Antibody recognition of an Amphi-Trp domain-containing protein from Pseudomonadota

Target sequence: MKSNTRFRHESLQDQKSIVSLLESISSGLAKGKISLEDEKGELIMSPQGLLRFKVSANKDDGQNKLNIRISWQDDPNLSEERNLKISD

Starting antibody Fv, numbered sequentially along each chain: VH: QVQLVQSGAEVKETGESLNISCKVSGNDFDNRILSWVRQMPGNGLEWMGRIFPILSSINYRPSFQGHVTISADKSTSTAYLQWRSLKASDTAMYYCARTVPIDDKKRGVTGRKMIWGQGTMVTVSS VL: EIVMTQSPLTLPVTPGAPASISCRSSQSVVNENGNNRLDWYLQKPGQSPQLLIYLASYRFSGVPDRFSGSGSGTDFTLKISRVEAEDVGVYYCMQQLETPDFGQGTRLEIK

Backbone model:
């Protein structure tokens, strides 16, 4: 049975800091490995295959939100070479 | 492979300022927490504070707040621990330590370990 | 701040005998994922600390299997099944729920 592991972070950051965080996430996506860390925890994620990308935004009387969601499913068959057999 | 190389031993007098450094080789300096840990002679390890460079976030144990300053230079991958005015009680070994994730794929968890510098001995005479 | 209390503080051990070190925290070190944020480090004489056990019970790569960690919540134990001369040093438990706190250290000595 697979465990449910969460990493959650919340902080107030200026624009420059947000840009730096996004650049680090972008670099992780390109490498196929996103390493999240803060004082309370850490999580490594390995994006693979096609990634579902969702963006939503709203402006509501001076309250603004931008939500970005990236999701994917692991493919257990592509990650294991142990199933490869060689016979002579 | 991450290595932390600290500046050399210091012999100082009470009231002098001091800046010791910790240079981190490898990648991901900005994305990892770097801590300073004190070990007074004959005593155990004591966490002093940390810097998380990507968030520009610095936190201190309250007993060190105001006495030391932690900073970092991202362009040189170097962290600093600074005193404006040393006390005799500042005589200690000082370690920098950086977090590195442990990817435990078999257990489906992410662990964390510290990678430690070699230590900087600071001796303050009164 | 979480107070970490180790016992014993000095542990003389006959070579080849087992050893056991206790660590108690003043509050739970379990995070939101149910993991015990408790690590064990060994500081050999003249060296920087090195990781032995993470998340209470997982041996770090390269650590001999004579080292084992157990416990949960507030009570933790490090065991060495057969102490060797190279095991001499000071053992620290460390919690890392948010900010780290170390135990006082247990000095293991060969007798």
């Amino acid at each position: 049975m697979k465990s449910n592991t969460r990493f959650r972070h919340e902080s107030l950051q200026d624009q420059k800091s947000i840009v730096s965080l996004l650049e680090s996430i972008s670099s992780g996506l390109a490498k196929g490995k996103i390493s999240l860390e803060d004082e309370k925890g850490e999580l490594i994620m390995s994006p693979q295959g096609l990634l579902r990308f969702k963006v939503s935004a709203n402006k509501d009387d001076g309250q603004n939100k931008l939500n970005i969601r990236i999701s994917w499913q692991d493919d257990p068959n592509l990650s294991e070479e142990r199933n490869l057999k060689i016979s002579d | 492979q991450v290595q932390l190389v600290q500046s050399g031993a210091e012999v100082k007098e009470t009231g002098e300022s001091l800046n010791i450094s910790c240079k981190v080789s490898g990648n991901d300096f900005d994305n990892r927490i770097l801590s300073w840990v004190r070990q007074m002679p004959g005593n155990g390890l004591e966490w002093m504070g940390r810097i998380f460079p990507i968030l520009s976030s610095i936190n201190y144990r309250p007993s060190f707040q105001g006495h030391v300053t932690i900073s970092a230079d991202k362009s040189t991958s170097t962290a600093y621990l600074q005193w404006r005015s040393l006390k005799a009680s500042d005589t200690a070994m000082y370690y920098c330590a950086r977090t590195v994730p442990i990817d435990d794929k078999k257990r489906g968890v992410t662990g964390r370990k510290m990678i430690w510098g070699q230590g900087t001995m600071v001796t303050v005479s009164s | 701040e979480i107070v970490m209390t180790q016992s014993p503080l000095t542990l003389p051990v006959t070579p080849g005998a087992p050893a056991s070190i206790s660590c108690r925290s003043s509050q739970s070190v379990v995070n939101e994922n149910g993991n015990n944020r408790l690590d064990w480090y060994l500081q050999k004489p003249g060296q920087s600390p090195q990781l032995l056990i993470y998340l209470a019970s997982y041996r770090f790569s390269g650590v001999p299997d004579r080292f084992s960690g157990s416990g949960s919540g507030t009570d933790f134990t490090l065991k060495i099944s057969r102490v060797e001369a190279e095991d001499v040093g000071v053992y620290y438990c460390m919690q890392q729920l948010e900010t780290p706190d170390f135990g006082q250290g247990t000095r293991l000595e060969i007798k």

Every structure and every effect on binding described here is predicted by computation, not measured.

1. Heavy T99S with light E32Q gives a poorer predicted binder than the starting antibody, which remains the template. Heavy Thr99 in CDR-H3 hydrogen-bonds to target Glu37, and light Glu32 in CDR-L1 forms a salt bridge with target Arg8. Glutamine gives up the charge that bridge needs, but the new complex cannot be placed reliably, so the cause is uncertain.

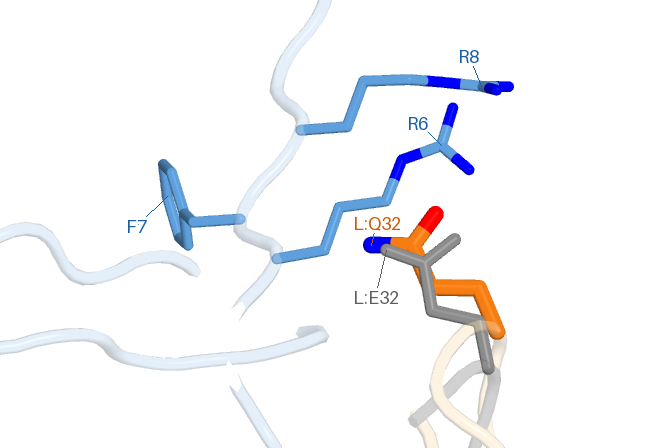
Light E32Q beside target Arg6, Phe7 and Arg8, with the old side chain gray, the new one orange and the target blue. Each close-up shows one of several predicted models, with close polar atoms joined by dashes; the discussion ignores those that don't recur across predictions.

2. With heavy T99N, the modelled interaction gets stronger. Asparagine keeps the hydrogen bond to target Glu37 and also packs against it, perhaps because its amide reaches farther than the threonine hydroxyl. Heavy Asn59 gains a hydrogen bond to target Glu39, while the heavy Ile33 backbone loses one to Glu37. This design becomes the template.

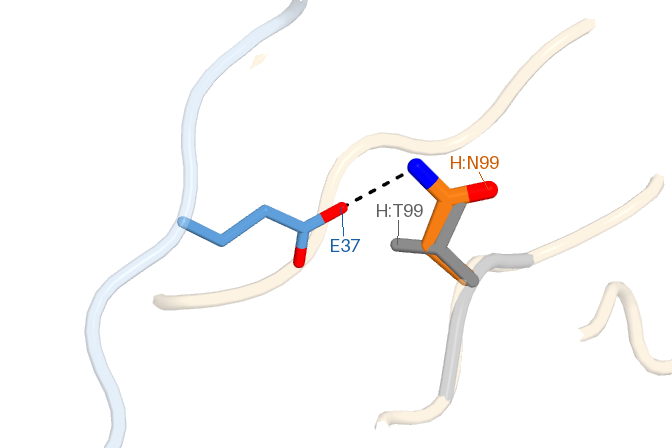
Heavy T99N with target Glu37.

3. Heavy N31Q, in CDR-H1, leaves predicted affinity about the same and is not kept. Both amides hydrogen-bond to Ser24 on the target's helix, so the extra methylene appears tolerated. Heavy Leu55 loses its packing against target Gln13, and heavy Asn59 its bond to target Glu39.

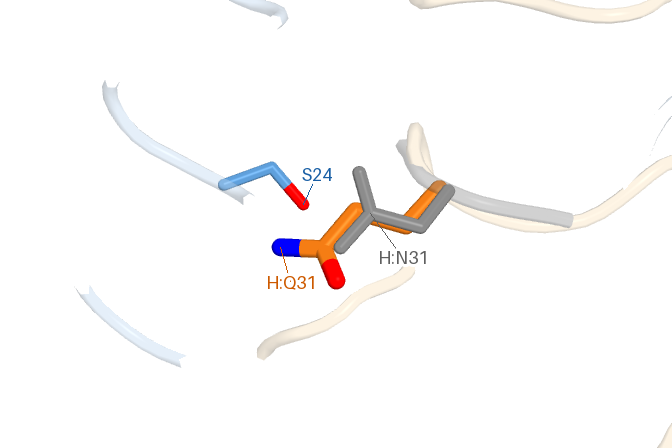
Heavy N31Q with target Ser24.

4. Heavy D103E and T110V, both in CDR-H3, are together expected to reduce affinity. Glu103 still rests against target Ile44 and adds a salt bridge to target Lys33. Thr110, however, lies along target Glu42, Leu43 and Ile44 and hydrogen-bonds to the Ile44 backbone, whereas valine, lacking a hydroxyl, contacts target Met1 instead. Losing this hold on the strand may outweigh the new bridge, and the template stands.

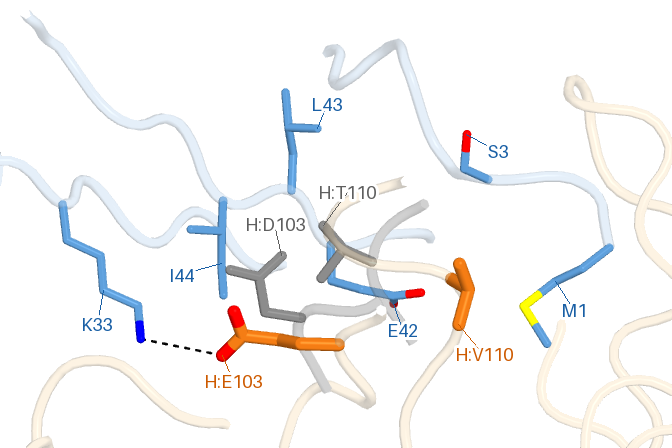
Heavy T110V and D103E with target Met1, Lys33, Glu42, Leu43 and Ile44.

5. The CDR-H3 pair heavy P101L and G111A comes out ahead in the prediction. Proline packs only against target Ile44, while leucine spans target Ser35, Glu42 and Ile44. Alanine, like glycine, just grazes Glu42. The wider coverage of the strands plausibly offsets lost polar contacts to target Ser35 and Glu39, although neither change is tested alone. Both enter the template.

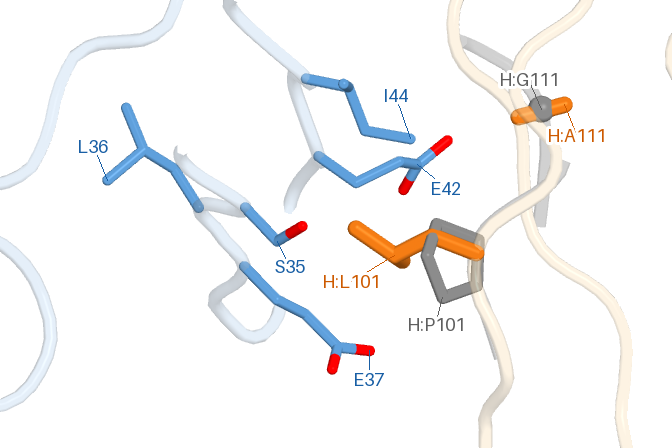
Heavy P101L and G111A with target Ser35, Glu37, Glu42 and Ile44.

6. Heavy I33A with heavy R50I weakens the modelled interaction, and the template is retained. Ile33 in CDR-H1 covers target Glu37, Asp38 and Glu39, but alanine scarcely reaches Glu37. In CDR-H2, Arg50 leans on Glu39, while isoleucine makes no lasting contact. Neighbours pick up contacts with Glu39, apparently too little to make up for uncovering this acidic stretch.

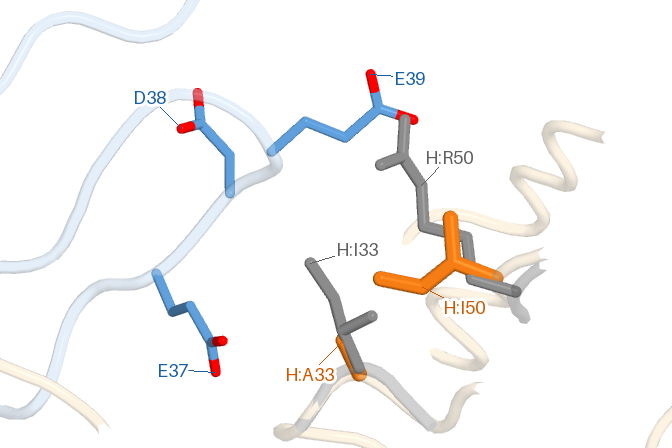
Heavy I33A and R50I with target Glu37, Asp38 and Glu39.

7. Heavy R50K and S57I, in CDR-H2, finish level with the template in the prediction and are set aside. Lysine keeps arginine's packing on target Glu39 and adds a salt bridge, and isoleucine presses on Glu39 where serine only brushes it. Heavy Ile33 meanwhile loses target Asp38. More contact with Glu39 brings no net benefit here.

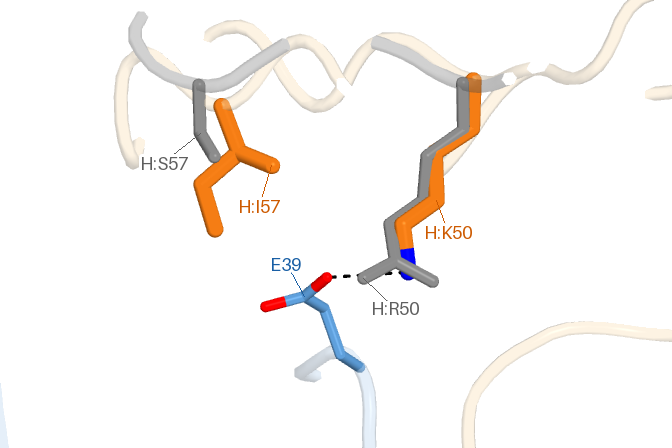
Heavy R50K and S57I with target Glu39.

8. Combining heavy I33Y with heavy R112H gives a much poorer predicted binder, so neither is adopted. Arg112 in CDR-H3 forms salt bridges with target Glu37 and Glu42 and hydrogen-bonds to the backbone of target Asp38 and Glu39. Histidine, shorter and mostly uncharged, is unlikely to replace that network, and tyrosine may crowd the stretch that Ile33 covers. No dependable structure emerges to check either idea.

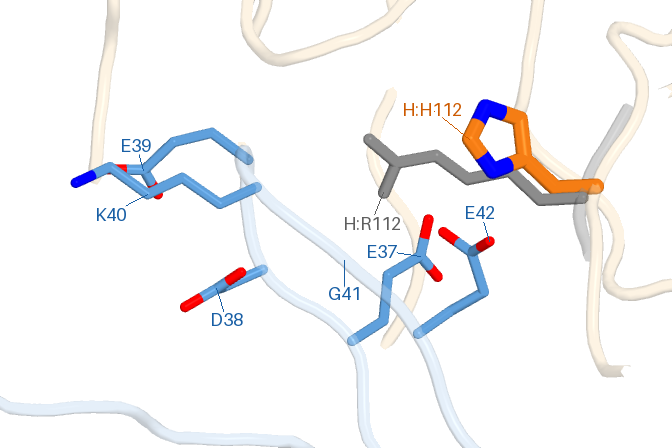
Heavy R112H with the target segment from Glu37 to Glu42.

9. Heavy L55Y with heavy K106T has little effect on predicted affinity, and the template stays. At position 55 in CDR-H2, tyrosine preserves leucine's packing against target Leu21 and trades target Gln13 for His9, suggesting room for either large side chain. Lys106 in CDR-H3 hardly meets target Met1, so threonine's lack of contact sacrifices little.

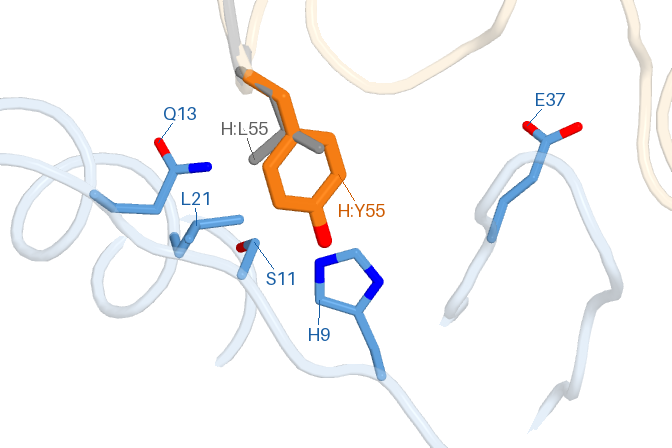
Heavy L55Y with target His9, Gln13 and Leu21.

10. Heavy A111K comes out behind in the prediction and is dropped. Alanine sits at the edge of target Glu42, yet lysine forms no salt bridge or other stable contact. Heavy Leu101 shifts from target Ser35 to Glu37, hinting that the long side chain disturbs CDR-H3. A nearby opposite charge does not guarantee an ion pair.

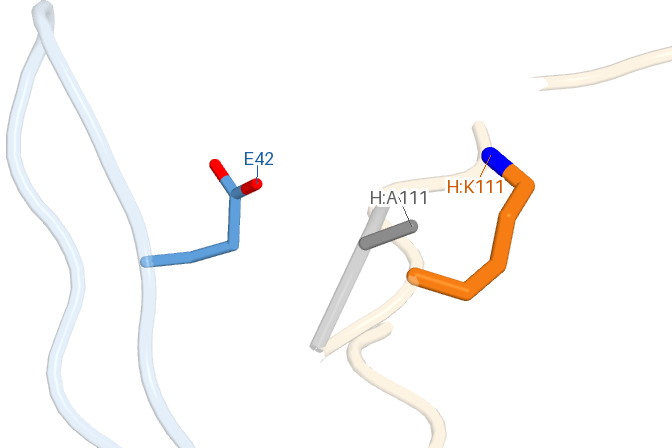
Heavy A111K with target Glu42.

11. With heavy N99R and T110S, the modelled interaction gets far weaker, and the template holds. Arginine packs against target Glu37 but loses asparagine's hydrogen bond and forms no salt bridge, perhaps because it is too long for the site. Serine keeps threonine's bond to the target Ile44 backbone and its packing on Glu42 and Leu43, giving up only the packing on Ile44.

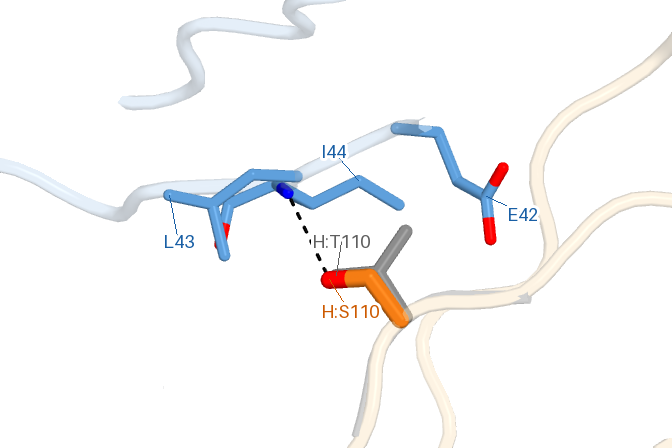
Heavy T110S with target Glu42, Leu43 and Ile44.

12. Heavy T110M with light N33S is expected to reduce affinity sharply and is not carried forward. Methionine covers the same strand residues as threonine, plus target Thr5, but loses the hydrogen bond to the Ile44 backbone. In CDR-L1, serine loses both Asn33's packing on Thr5 and its bond to the target Arg6 backbone. Either lost anchor could be responsible.

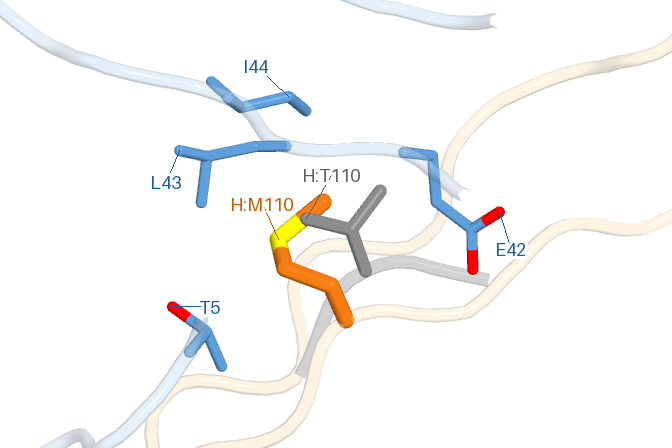
Heavy T110M with target Thr5, Glu42, Leu43 and Ile44.

13. Heavy N31S and light L97D make a poorer predicted binder, leaving the template in place. The shorter serine loses asparagine's hydrogen bond to target Ser24. In CDR-L3, Leu97 only skims target Glu39 and Lys40, and aspartate brings a like charge near Glu39. Both may cost something, even though light Glu98 gains a salt bridge with Lys40.

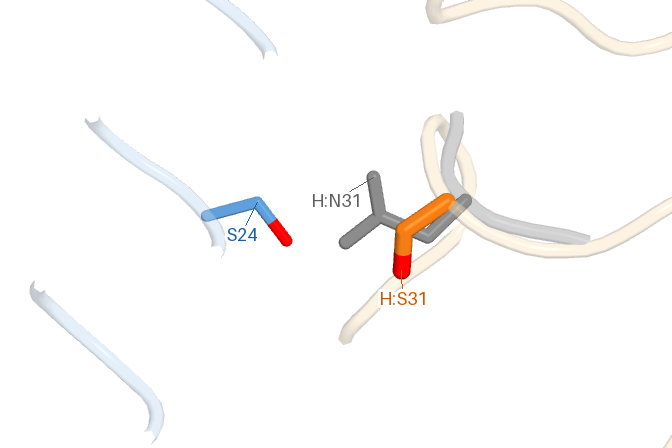
Heavy N31S with target Ser24.

14. Heavy T110S alone leaves the modelled interaction essentially unchanged, and the template keeps threonine. Serine again retains the bond to the target Ile44 backbone while losing the packing on that residue. The hydroxyl thus seems to matter more than the methyl group, and the large loss in design 11 points to N99R.

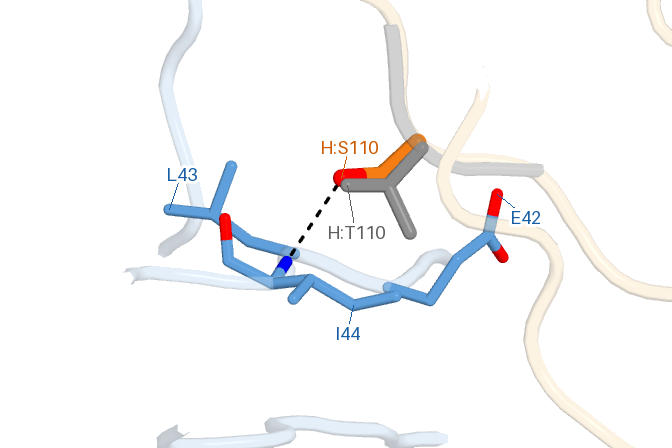
Heavy T110S with target Glu42, Leu43 and Ile44.

15. Heavy N99P falls far behind in the prediction and is discarded. Proline still touches target Glu37 but cannot donate a hydrogen bond, and its ring may distort the base of CDR-H3. Heavy Ile33 also loses its packing on Glu37. As with arginine, contact without the hydrogen bond appears insufficient.

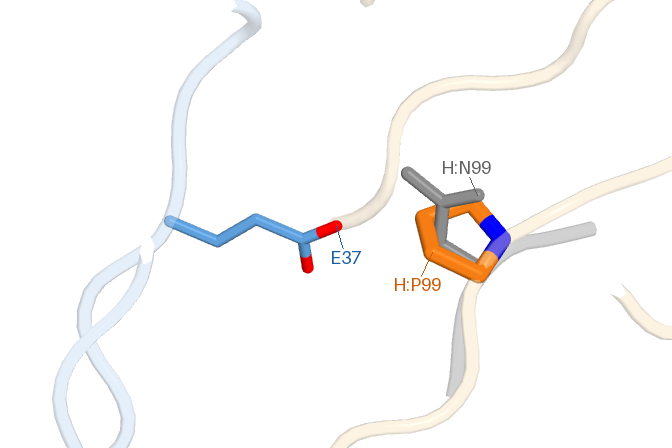
Heavy N99P with target Glu37.

16. Heavy A111N is expected to reduce affinity, so alanine stays. Both residues only graze target Glu42, and the contacts do not explain the difference. Taken with the lysine result, it suggests that this position prefers a small side chain.

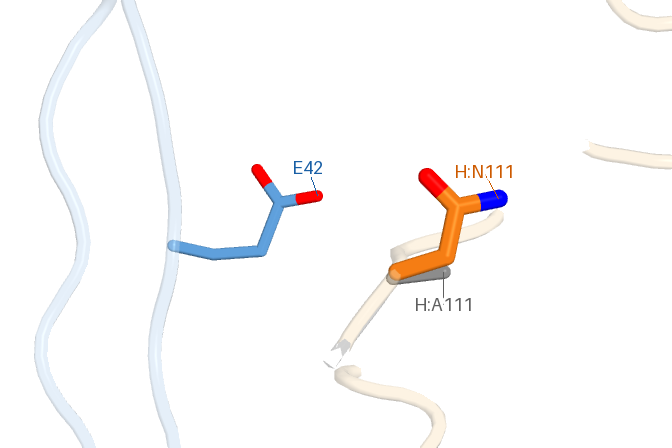
Heavy A111N with target Glu42.

17. Heavy N31Q together with heavy F52L is a better predicted binder and becomes the template. Glutamine keeps the hydrogen bond to target Ser24 and now packs there too. In CDR-H2, leucine contacts target Asp38 alone, where phenylalanine also meets Glu37. Heavy Leu55 gains packing on target His9 and a backbone hydrogen bond to Gln13, so the smaller residue may let the loop settle. Since N31Q is neutral on an earlier template, F52L or the pairing is the likelier source of the gain.

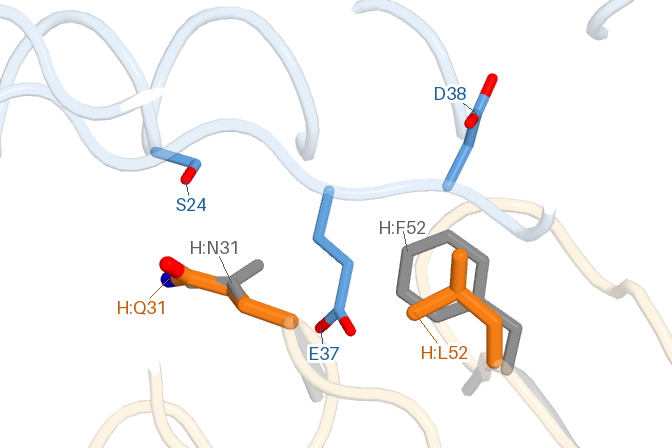
Heavy F52L and N31Q with target Ser24, Glu37 and Asp38.

18. Heavy R50N with heavy K106E neither gains nor loses appreciably in the prediction, and is not kept. Asparagine gives up arginine's packing on target Glu39, but heavy Ser57 and Asn59 hydrogen-bond to it instead, and light Glu98 no longer lies close to its like charge. These shifts may balance out. Position 106 has no stable target contact with either charge.

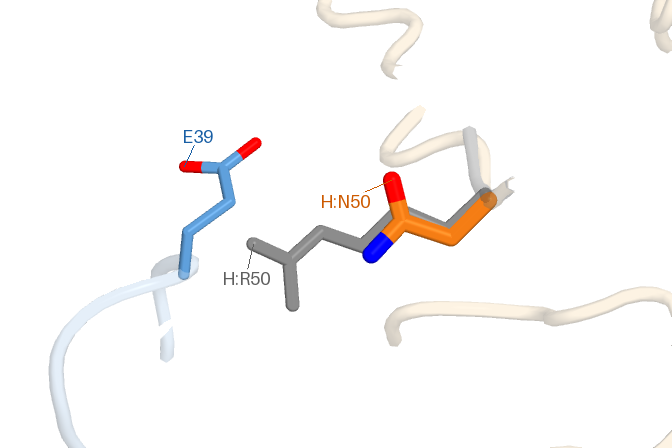
Heavy R50N with target Glu39.

Design 17 is the best overall, carrying heavy N31Q, F52L, T99N, P101L and G111A. It is a far better predicted binder than the starting antibody, with a moderately confident modelled interface.

Final sequence: VH: QVQLVQSGAEVKETGESLNISCKVSGNDFDQRILSWVRQMPGNGLEWMGRILPILSSINYRPSFQGHVTISADKSTSTAYLQWRSLKASDTAMYYCARNVLIDDKKRGVTARKMIWGQGTMVTVSS VL: EIVMTQSPLTLPVTPGAPASISCRSSQSVVNENGNNRLDWYLQKPGQSPQLLIYLASYRFSGVPDRFSGSGSGTDFTLKISRVEAEDVGVYYCMQQLETPDFGQGTRLEIK

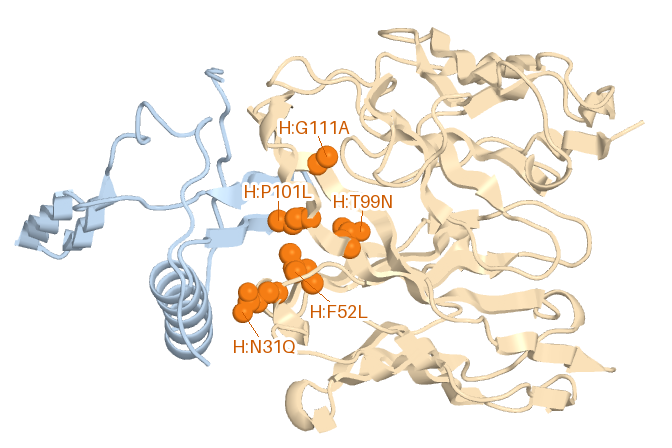
The final complex, with the target pale blue, the antibody pale orange and the side chains that differ from the start as orange spheres.

The predictions favor a binder centred on the target's acidic strands and turn, from Glu37 to Ile44. Target Glu37 is best met by a compact hydrogen-bond donor, asparagine, at heavy 99, alongside Arg32 and Ile33, with heavy Arg112 bridging it to Glu42. Leucine at heavy 101 covers the strands, a hydroxyl at heavy 110 holds the Ile44 backbone, and heavy 111 stays small. Toward the target's helix, the favored combination is an amide at heavy 31 for Ser24, leucine at heavy 52 and a large hydrophobic residue at heavy 55 for Leu21. Light Asn33 secures the backbone of target Arg6, while heavy 50 and 106 appear tolerant.

The predictions disfavor arginine or proline at heavy 99 and larger residues at heavy 111. On the less direct evidence of paired changes, they also argue against removing the hydroxyl at heavy 110, shortening heavy 31, or replacing heavy Ile33, heavy Arg112 or light Asn33. Although the site is acidic, added positive charge is no shortcut to higher predicted affinity.